Mutating a minibinder against a MaoC-like domain-containing protein

The target was a MaoC-like domain-containing protein.

Target sequence: MEPESFEFYWEDFPVGQLRPMGRHRFTQEEIIAFAQQYDRQRYHLDPERAAQTLFGGLIASGWHTCAIAMRGMCEAYLSRAACLGSPGLESLKWLKPVRPGDEIEFRAKVLEARVSERRPEVGLTKFLWDGVNGAGEPVLTMEGWQMFSRRSADSGGRTT

Starting binder sequence: MTNKEILEKLKKMTAEEAVEFAKENLKGATVDRDVKTQGIKAVKVSFKVQGAPVELFIPEGEEGVKSFLRNLKSVFDFYDRQ

A model of the two together, with the target as the first chain:
């Protein structure tokens, strides 16, 4: 069996890189469908009941916006990268409501990068993933590390 | 020039040629030649694709243009699929 090969490795995500992860228009139907499965709050499920809340109308679950960002990551780079997983998010913020008809632009920026001290064949990359609405206002920010294999064989030494 | 044509031309270029080509052919492109990333000298290329800001790097060395091309192709393909 041939060794697995990927399009992207740790060296392909230099600090300062900014790339799009796509635009997504949230529809009422998808907002309700996501909420039915994952976040059954009245202001995510029922426009009339949502109108009676401080939100003043139906809004998407914050977790729905995270799911769309994750899909964008996969489509933009992650599914073609030698990804070894993530220890999690250092920050997650839902900054503004997302409503039916809103189009959100998602982006990834590389904030930091380092080689793992314990596993020199592994690199870590810290990203800011965000989403902005049509007015240019942030609605979502996520910060976290993703781990990737390194491309260079001589940077990590040999496994014994 | 189409995204496909841009990518095909870049495949045949040196790093210096790629920097100048990107300046002339990527929308709104600016370059910053005085940067380092992960301890390696690089040229930062800032531009837009369909109004979205993009910042990619051409690191010094033979692999630098290949890395830039992989990332640029990924950005172009993403929008071509839409």
């Amino acid at each position: 069996m041939e060794p697995e090969s990927f399009e992207f490795y740790w060296e392909d995500f230099p600090v300062g890189q900014l790339r799009p992860m796509g635009r997504h228009r949230f529809t009422q139907e998808e907002i309700i469908a996501f909420a039915q499965q994952y976040d059954r709050q009245r202001y995510h499920l029922d426009p009339e009941r949502a109108a009676q809340t401080l939100f003043g109308g139906l809004i998407a679950s914050g977790w729905h916006t995270c799911a769309i960002a994750m899909r964008g990551m996969c489509e933009a780079y992650l599914s073609r990268a030698a990804c070894l997983g993530s220890p999690g998010l250092e920050s997650l913020k839902w900054l503004k409501p997302v409503r039916p008809g809103d189009e959100i632009e998602f982006r990834a920026k590389v904030l930091e990068a380092r080689v793992s001290e314990r596993r020199p064949e592994v690199g870590l990359t810290k990203f800011l993933w965000d989403g902005v609405n049509g007015a240019g206002e942030p609605v979502l920010t996520m910060e976290g590390w993703q781990m990737f294999s390194r491309r260079s064989a001589d940077s990590g030494g040999r496994t014994t | 020039m189409t995204n496909k044509e841009i990518l095909e031309k870049l495949k045949k270029m040196t790093a210096e040629e790629a920097v100048e080509f990107a300046k002339e052919n990527l929308k709104g492109a600016t370059v910053d030649r005085d940067v380092k990333t992960q301890g390696i000298k690089a040229v930062k290329v800032s531009f837009k694709v369909q109004g979205a800001p993009v910042e990619l790097f051409i690191p010094e060395g033979e692999e630098g243009v290949k890395s830039f091309l992989r990332n640029l192709k990924s950005v172009f393909d993403f929008y071509d699929r839409q």

All structures and binding outcomes described here were computed, not measured.

The binder mutation S74D was predicted to impair binding severely. In the parent sequence, S74 on helix 3 lay against target F8 and formed hydrogen bonds with target R19, R80 and the backbone of A76. The mutant could not be placed reliably on the target, so its contacts were unknown. A negative charge might seem to suit two nearby arginines, but aspartate is larger than serine, costs more to strip of water, and cannot donate a hydrogen bond to a backbone carbonyl. Any of these could have mattered, and serine was kept.

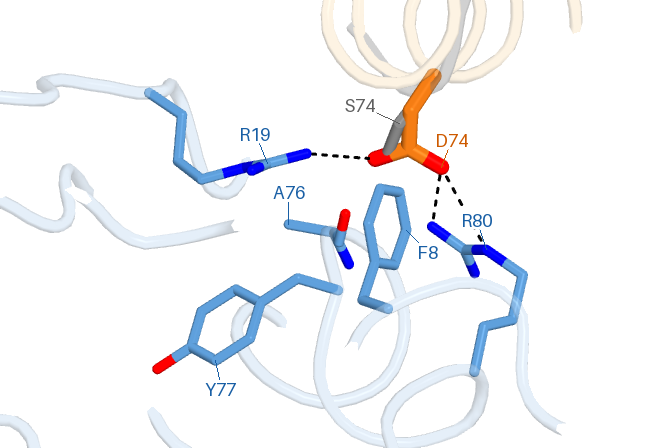
S74D near target F8, R19, A76 and R80, with the old side chain in gray, the new one in orange and target residues in blue. Each close-up shows one of several predicted models, with close polar atoms joined by dashes; only those that persist from model to model count as bonds in the text.

With R70N, also on helix 3, predicted affinity fell. The arginine had formed a salt bridge with target D12 and rested against target E7 and F8, whereas asparagine only grazed E7 and F8. Shortening the side chain removed a possible repulsion from target R151, but that apparently did not make up for losing a long, positive side chain beside an acidic patch. The parent sequence was unchanged.

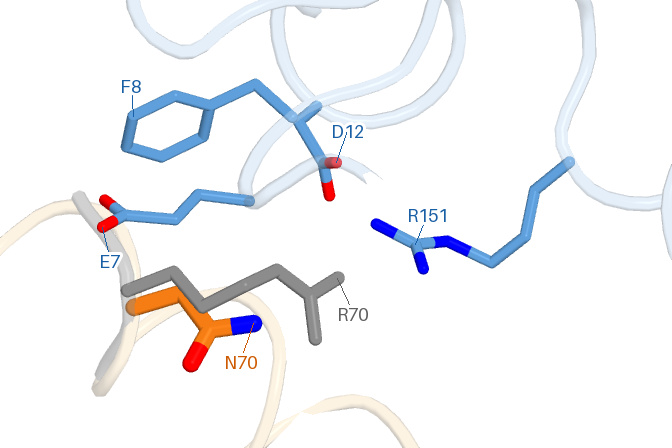
R70N with target E7, F8, D12 and R151.

N71Q, at the next position along the helix, was predicted to improve binding. Asparagine had hydrogen bonded to target R19 and the backbone of D12. Glutamine, longer by one methylene, instead lay against target P14 and hydrogen bonded to target Q17. Nearby, binder R70 and R81 settled against target R151 and R80, respectively, while binder S74 lost its hydrogen bond to target R80 and binder D77 came near the like charge of target E7. The extra reach probably let the amide find better partners while adding nonpolar contact. This mutant became the parent sequence.

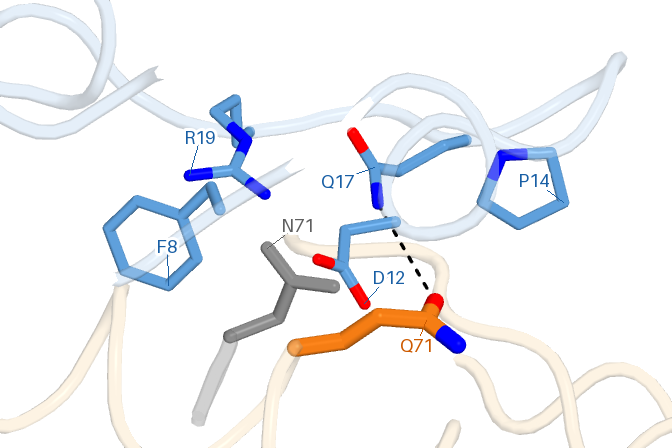
N71Q among target F8, D12, P14, Q17 and R19.

Predicted affinity decreased with L56F+R81S. On strand 4, leucine had touched target Q17, and phenylalanine extended that contact to target R19. On helix 3, serine gave up the arginine's hydrogen bond to the backbone of target E75 and its contact with target R80. Binder Q71 also came away from target P14. The ring may have crowded its neighbors, or the end of the helix may have lost a useful tether, but the two effects could not be separated. Neither mutation was kept.

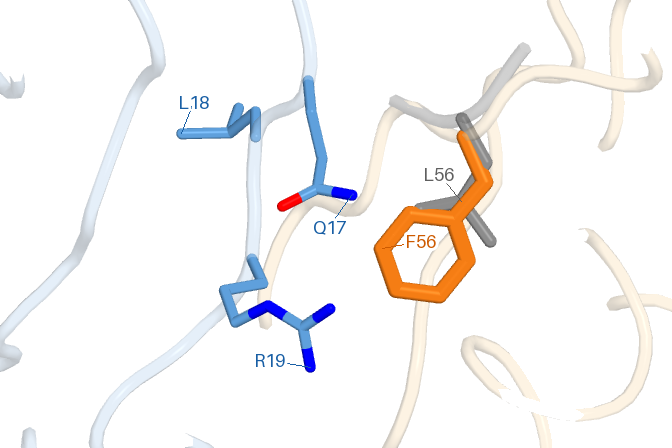
L56F beside target Q17, L18 and R19.

F78R was predicted to be very harmful. From helix 3, the phenylalanine had nestled against target M21, G22, E75 and A76. Arginine still reached E75 and A76, adding a salt bridge with the former and a hydrogen bond to the backbone of target M21, and binder D77 gained a salt bridge with target R80. However, the close fit against target M21 and G22 disappeared, as did the contacts of binder R81. The new polar interactions, which must compete with water, seem to have been a poor exchange for a well-seated aromatic ring. The mutant was discarded.

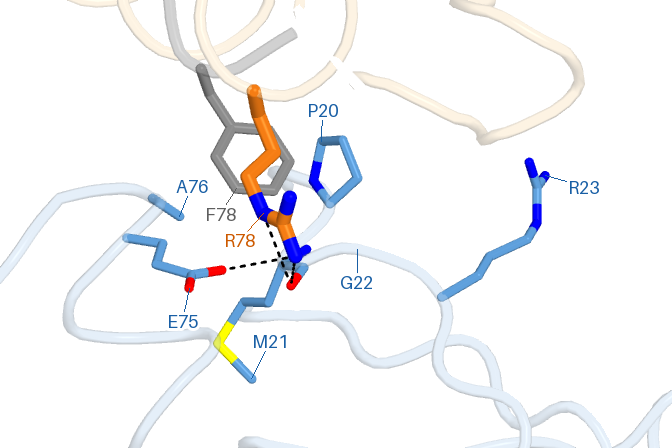
F78R with target P20, M21, G22, R23, E75 and A76.

For L56Q+F57T, predicted affinity fell steeply. Both positions lie on strand 4, where L56 had touched target Q17 and F57 had covered target P14, G16 and Q17. In their place, glutamine hydrogen bonded to target Q17 and threonine to the backbone of target V15. Binder S74 also lost its hydrogen bond to target R19, and binder R81 no longer leaned on target R80. Neither mutation could be blamed alone, but the result suggested that this stretch of the target favors nonpolar cover over extra hydrogen bonds. The parent sequence stayed as it was.

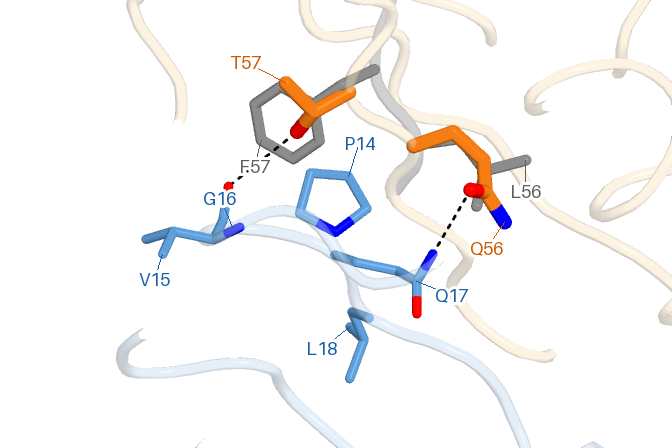
L56Q+F57T along target P14, V15, G16, Q17 and L18.

F78S was predicted to impair binding. Serine was too small to fill the space the ring had occupied among target M21, G22, E75 and A76, and it only brushed target P20 and A76. Elsewhere, binder R70 gained contact with target F8. Around target R80, binder D77 formed a salt bridge, binder K73 brought a like charge close, and binder R81 lost its packing. Since both a small polar residue and a long charged one fared worse than phenylalanine, loss of the ring was the likely common cause. F78 was retained.

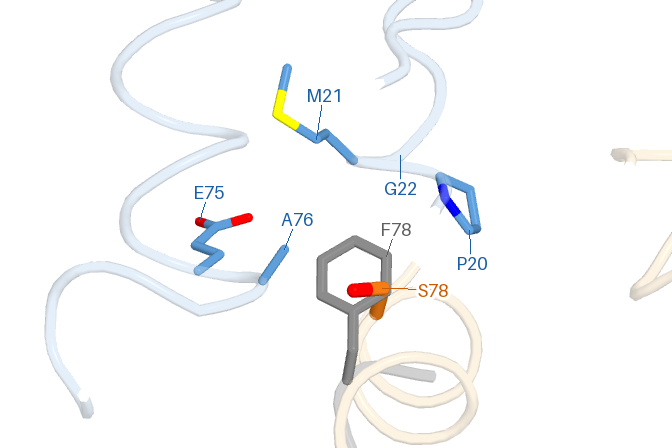
F78S near target P20, M21, G22, E75 and A76.

Predicted affinity rose with F57I. Isoleucine on strand 4 covered the same target residues as phenylalanine, namely P14, G16 and Q17, and the only other change was that binder T37 lost contact with target P14. The contacts therefore did not explain the gain. Beta-branched residues generally favor strands, and a compact hydrocarbon may have fitted this surface better. Threonine is also beta-branched, but it is polar and had been tried only together with L56Q. F57I joined N71Q in the parent sequence.

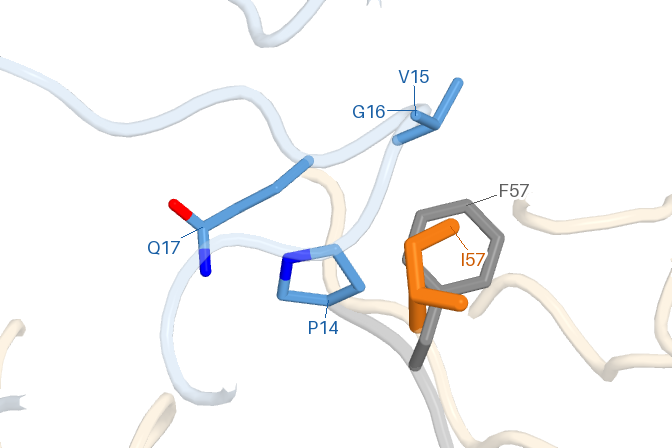
F57I against target P14, V15, G16 and Q17.

K27E left predicted affinity about the same. This binder loop position made no lasting contact with the target as either lysine or glutamate, which probably explains why even a charge reversal mattered so little. The mutation was not carried forward.

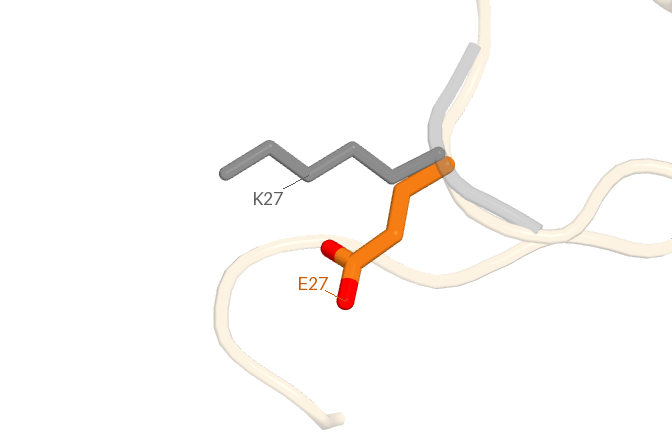
K27E, with no target residue close enough to be drawn.

P53E, on strand 4, was predicted to be harmless but brought no clear benefit. Proline had rested on target L18, while glutamate made only glancing contact with target L18, P20 and E105. The backbone of binder G51 gained a hydrogen bond to target R23, and binder V75 lost contact with target P20. These small gains and losses may have cancelled, and the parent sequence kept its proline.

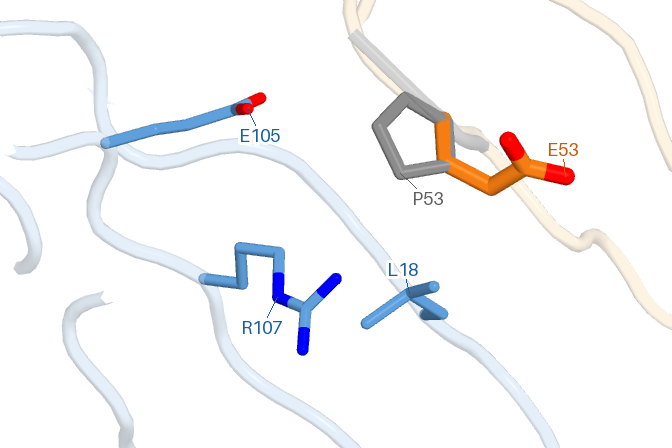
P53E with target L18, E105 and R107.

Predicted affinity hardly moved with E55D. Both residues lay against target L18 and joined it through a hydrogen bond between the two backbones, the kind that pairs neighboring strands. Such a bond does not directly involve the side chain, so strand 4 could apparently accept a shorter one here. E55 remained.

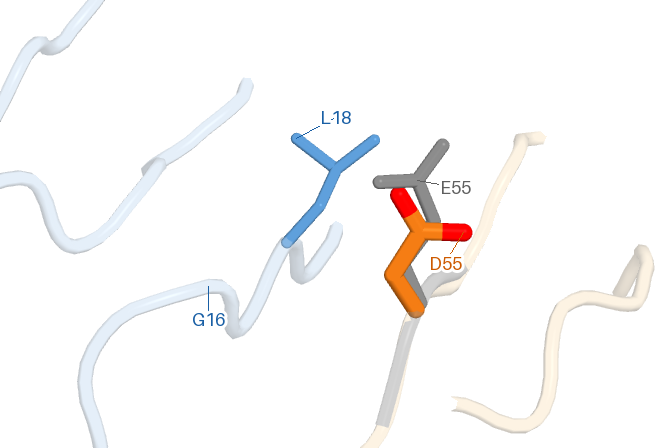
E55D beside target G16 and L18.

T14D+Q38N was predicted to be helpful. Both mutations lie in binder loops, and position 14 had no persistent target contact before or after. At position 38, glutamine had touched target V15 and A113, whereas the shorter asparagine stayed against A113 and formed a hydrogen bond to its backbone. That bond offered a plausible explanation, although an indirect contribution from T14D could not be excluded. Both mutations entered the parent sequence.

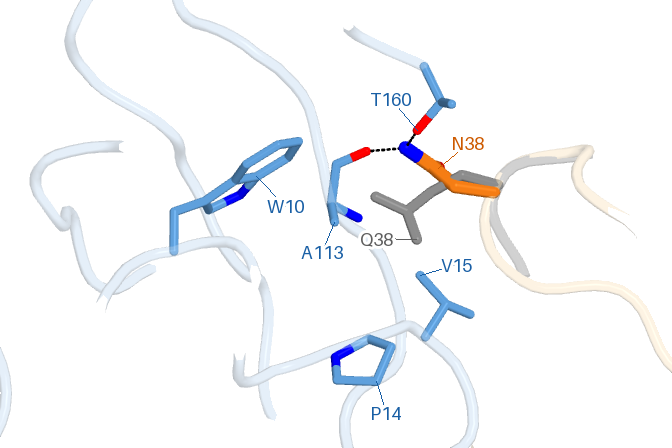
Q38N near target W10, P14, V15 and A113.

With K48T+V65D, predicted affinity increased. Neither position 48 on strand 3 nor position 65 on helix 3 held a stable contact with the target, in the parent sequence or the mutant. The differences appeared elsewhere. Binder S67 recovered a hydrogen bond to target D12 that had been present at the start, binder D77 left the vicinity of target E7 and formed a salt bridge with target R80, and binder V75 lost contact with target P20. The mutations may have subtly repositioned the helix or acted by making the binder more negative, but the mechanism and their separate roles remained uncertain. The pair was carried forward.

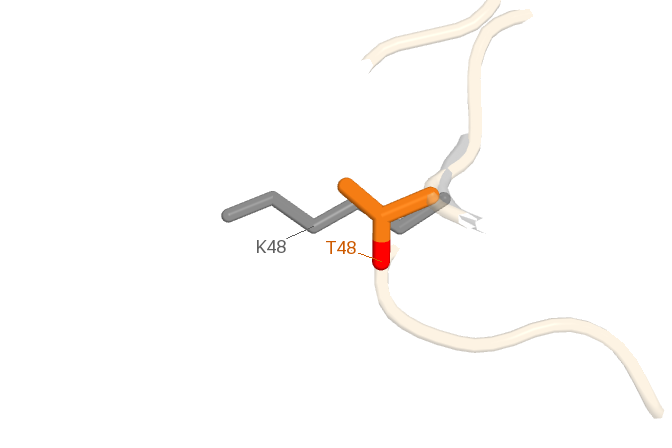
K48T, with no target residue near enough to appear.

I40K made essentially no difference to predicted binding. Neither isoleucine nor lysine at this strand 3 position engaged the target consistently. Replacing a hydrophobic side chain with a charged one had been costly at binder position 78, but here there was no interface packing to lose. The parent sequence retained I40.

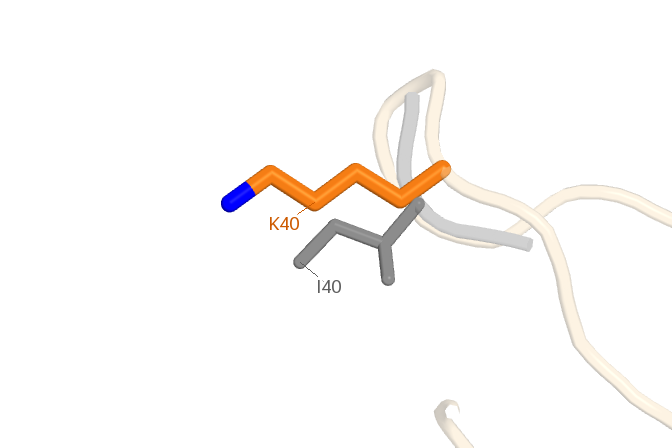
I40K, with no target residue within drawing range.

E55Q was predicted to be neutral. Glutamine preserved both the backbone pairing and the contact with target L18, although binder R70 no longer rested against target R151. Together with E55D, this suggested that neither the exact length nor the charge of the side chain was critical, and that the position contributed mainly through its backbone. The mutation was not adopted.

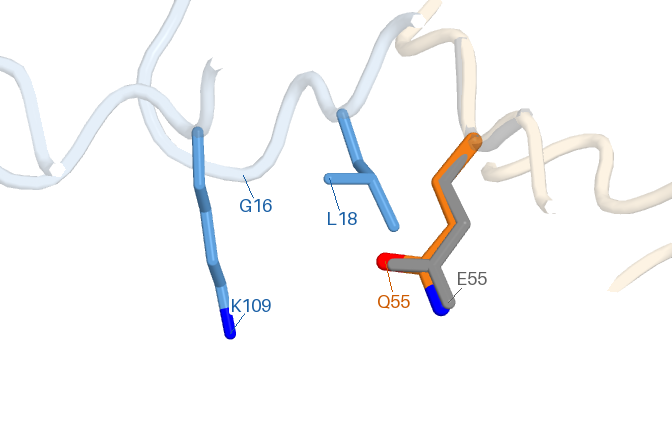
E55Q with target G16, L18 and K109.

After D77T on helix 3, predicted affinity was about unchanged. Aspartate had formed a salt bridge with target R80, and threonine found no regular partner on the target. Salt bridges at a protein surface often contribute little, because water stabilizes the separated charges well. The result also made this bridge a less likely explanation for the gain from K48T+V65D. D77 stayed in the parent sequence.

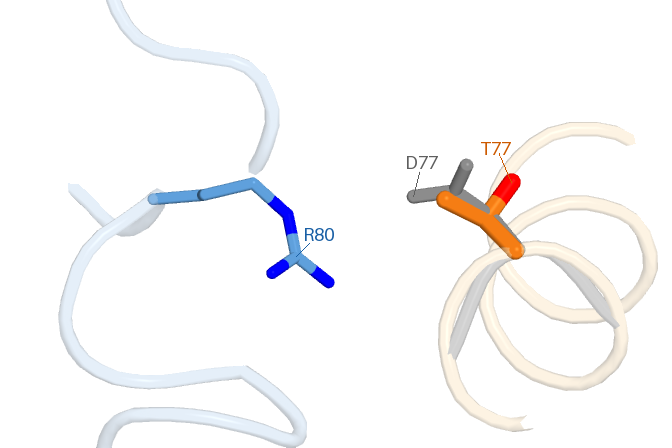
D77T beside target R80.

P59V was predicted neither to improve nor to impair binding. Proline at this strand 4 position only skimmed target P14, and valine did the same. The site probably lay too far toward the rim of the interface for an exchange of small nonpolar residues to matter, and proline was kept.

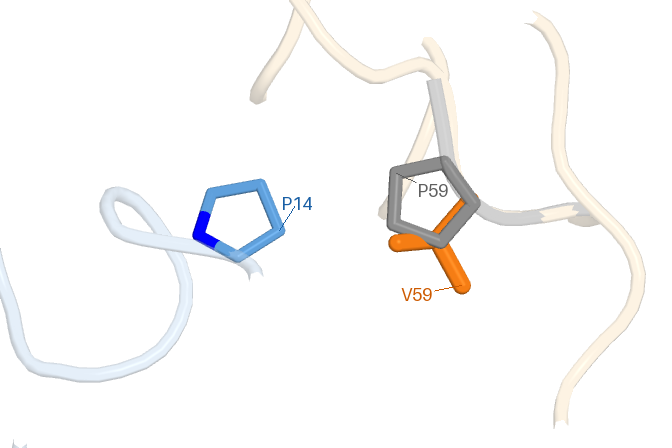
P59V near target P14.

Predicted affinity fell with S74V+F78H, both on helix 3. Valine maintained the serine's contact with target F8 and added one with target R80. Histidine stayed against target E75 and A76 but did not cover M21 and G22 as phenylalanine had. Binder R70 also lost its packing against target R151, and binder R81 its hydrogen bond to the backbone of target E75. A penalty from the smaller, more polar ring would agree with the other substitutions at position 78, although valine may have contributed too. Neither mutation was kept.

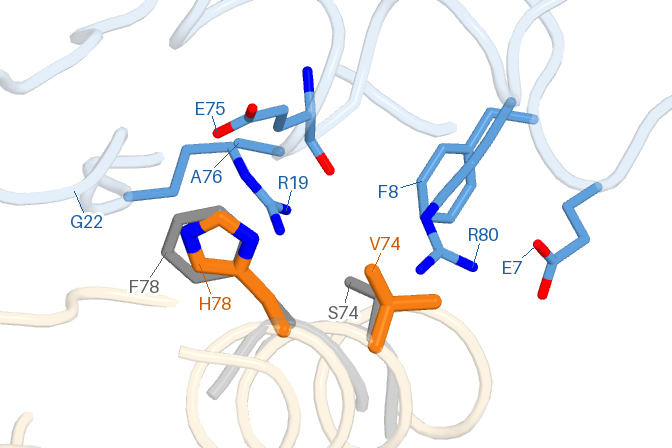
S74V+F78H with target F8, R19, G22, E75, A76 and R80.

The best design overall carried T14D+Q38N+K48T+F57I+V65D+N71Q. Its predicted binding was far better than that of the starting design, and its interface was modelled with confidence.

Final binder sequence: MTNKEILEKLKKMDAEEAVEFAKENLKGATVDRDVKTNGIKAVKVSFTVQGAPVELIIPEGEEGDKSFLRQLKSVFDFYDRQ

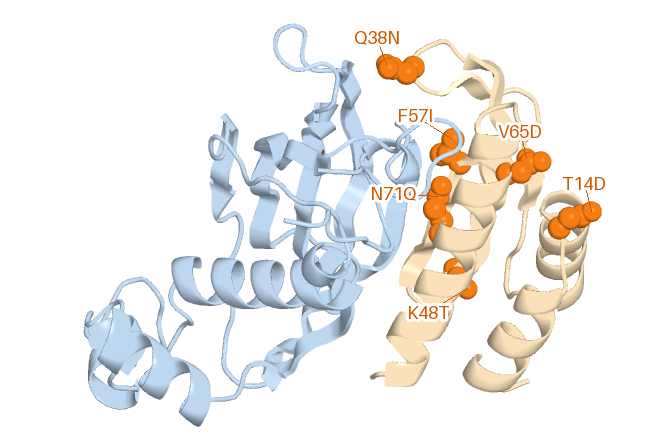
The final complex, with the target in pale blue, the binder in pale orange and the side chains that differ from the start as orange spheres.

For this target, the predictions favored a binder that uses strand 4 and helix 3 to cover the target segment from P14 to G22. On the strand, they favored a hydrophobic residue at binder position 57 over target P14, G16 and Q17, with isoleucine preferred to phenylalanine. Binder position 55 supplied backbone pairing with target L18 and accepted glutamate, aspartate or glutamine, while binder V54 and Y79, which were never varied, covered target P20. In the loop near target A113, asparagine at binder position 38 was favored, though only tested alongside T14D.

On the helix, the predictions favored phenylalanine at position 78 against target M21, G22, E75 and A76, glutamine at 71 to reach target P14 and Q17, arginine at 70 to pair with target D12, and a small, neutral serine at 74 beside target F8. They argued against aspartate at 74, a short neutral residue at 70, polar or charged replacements at 78, and making 56 and 57 polar together. Positions outside the interface could help, as K48T+V65D did, but within it the predictions consistently favored keeping the nonpolar packing of positions 57 and 78 over trading it for new hydrogen bonds or salt bridges.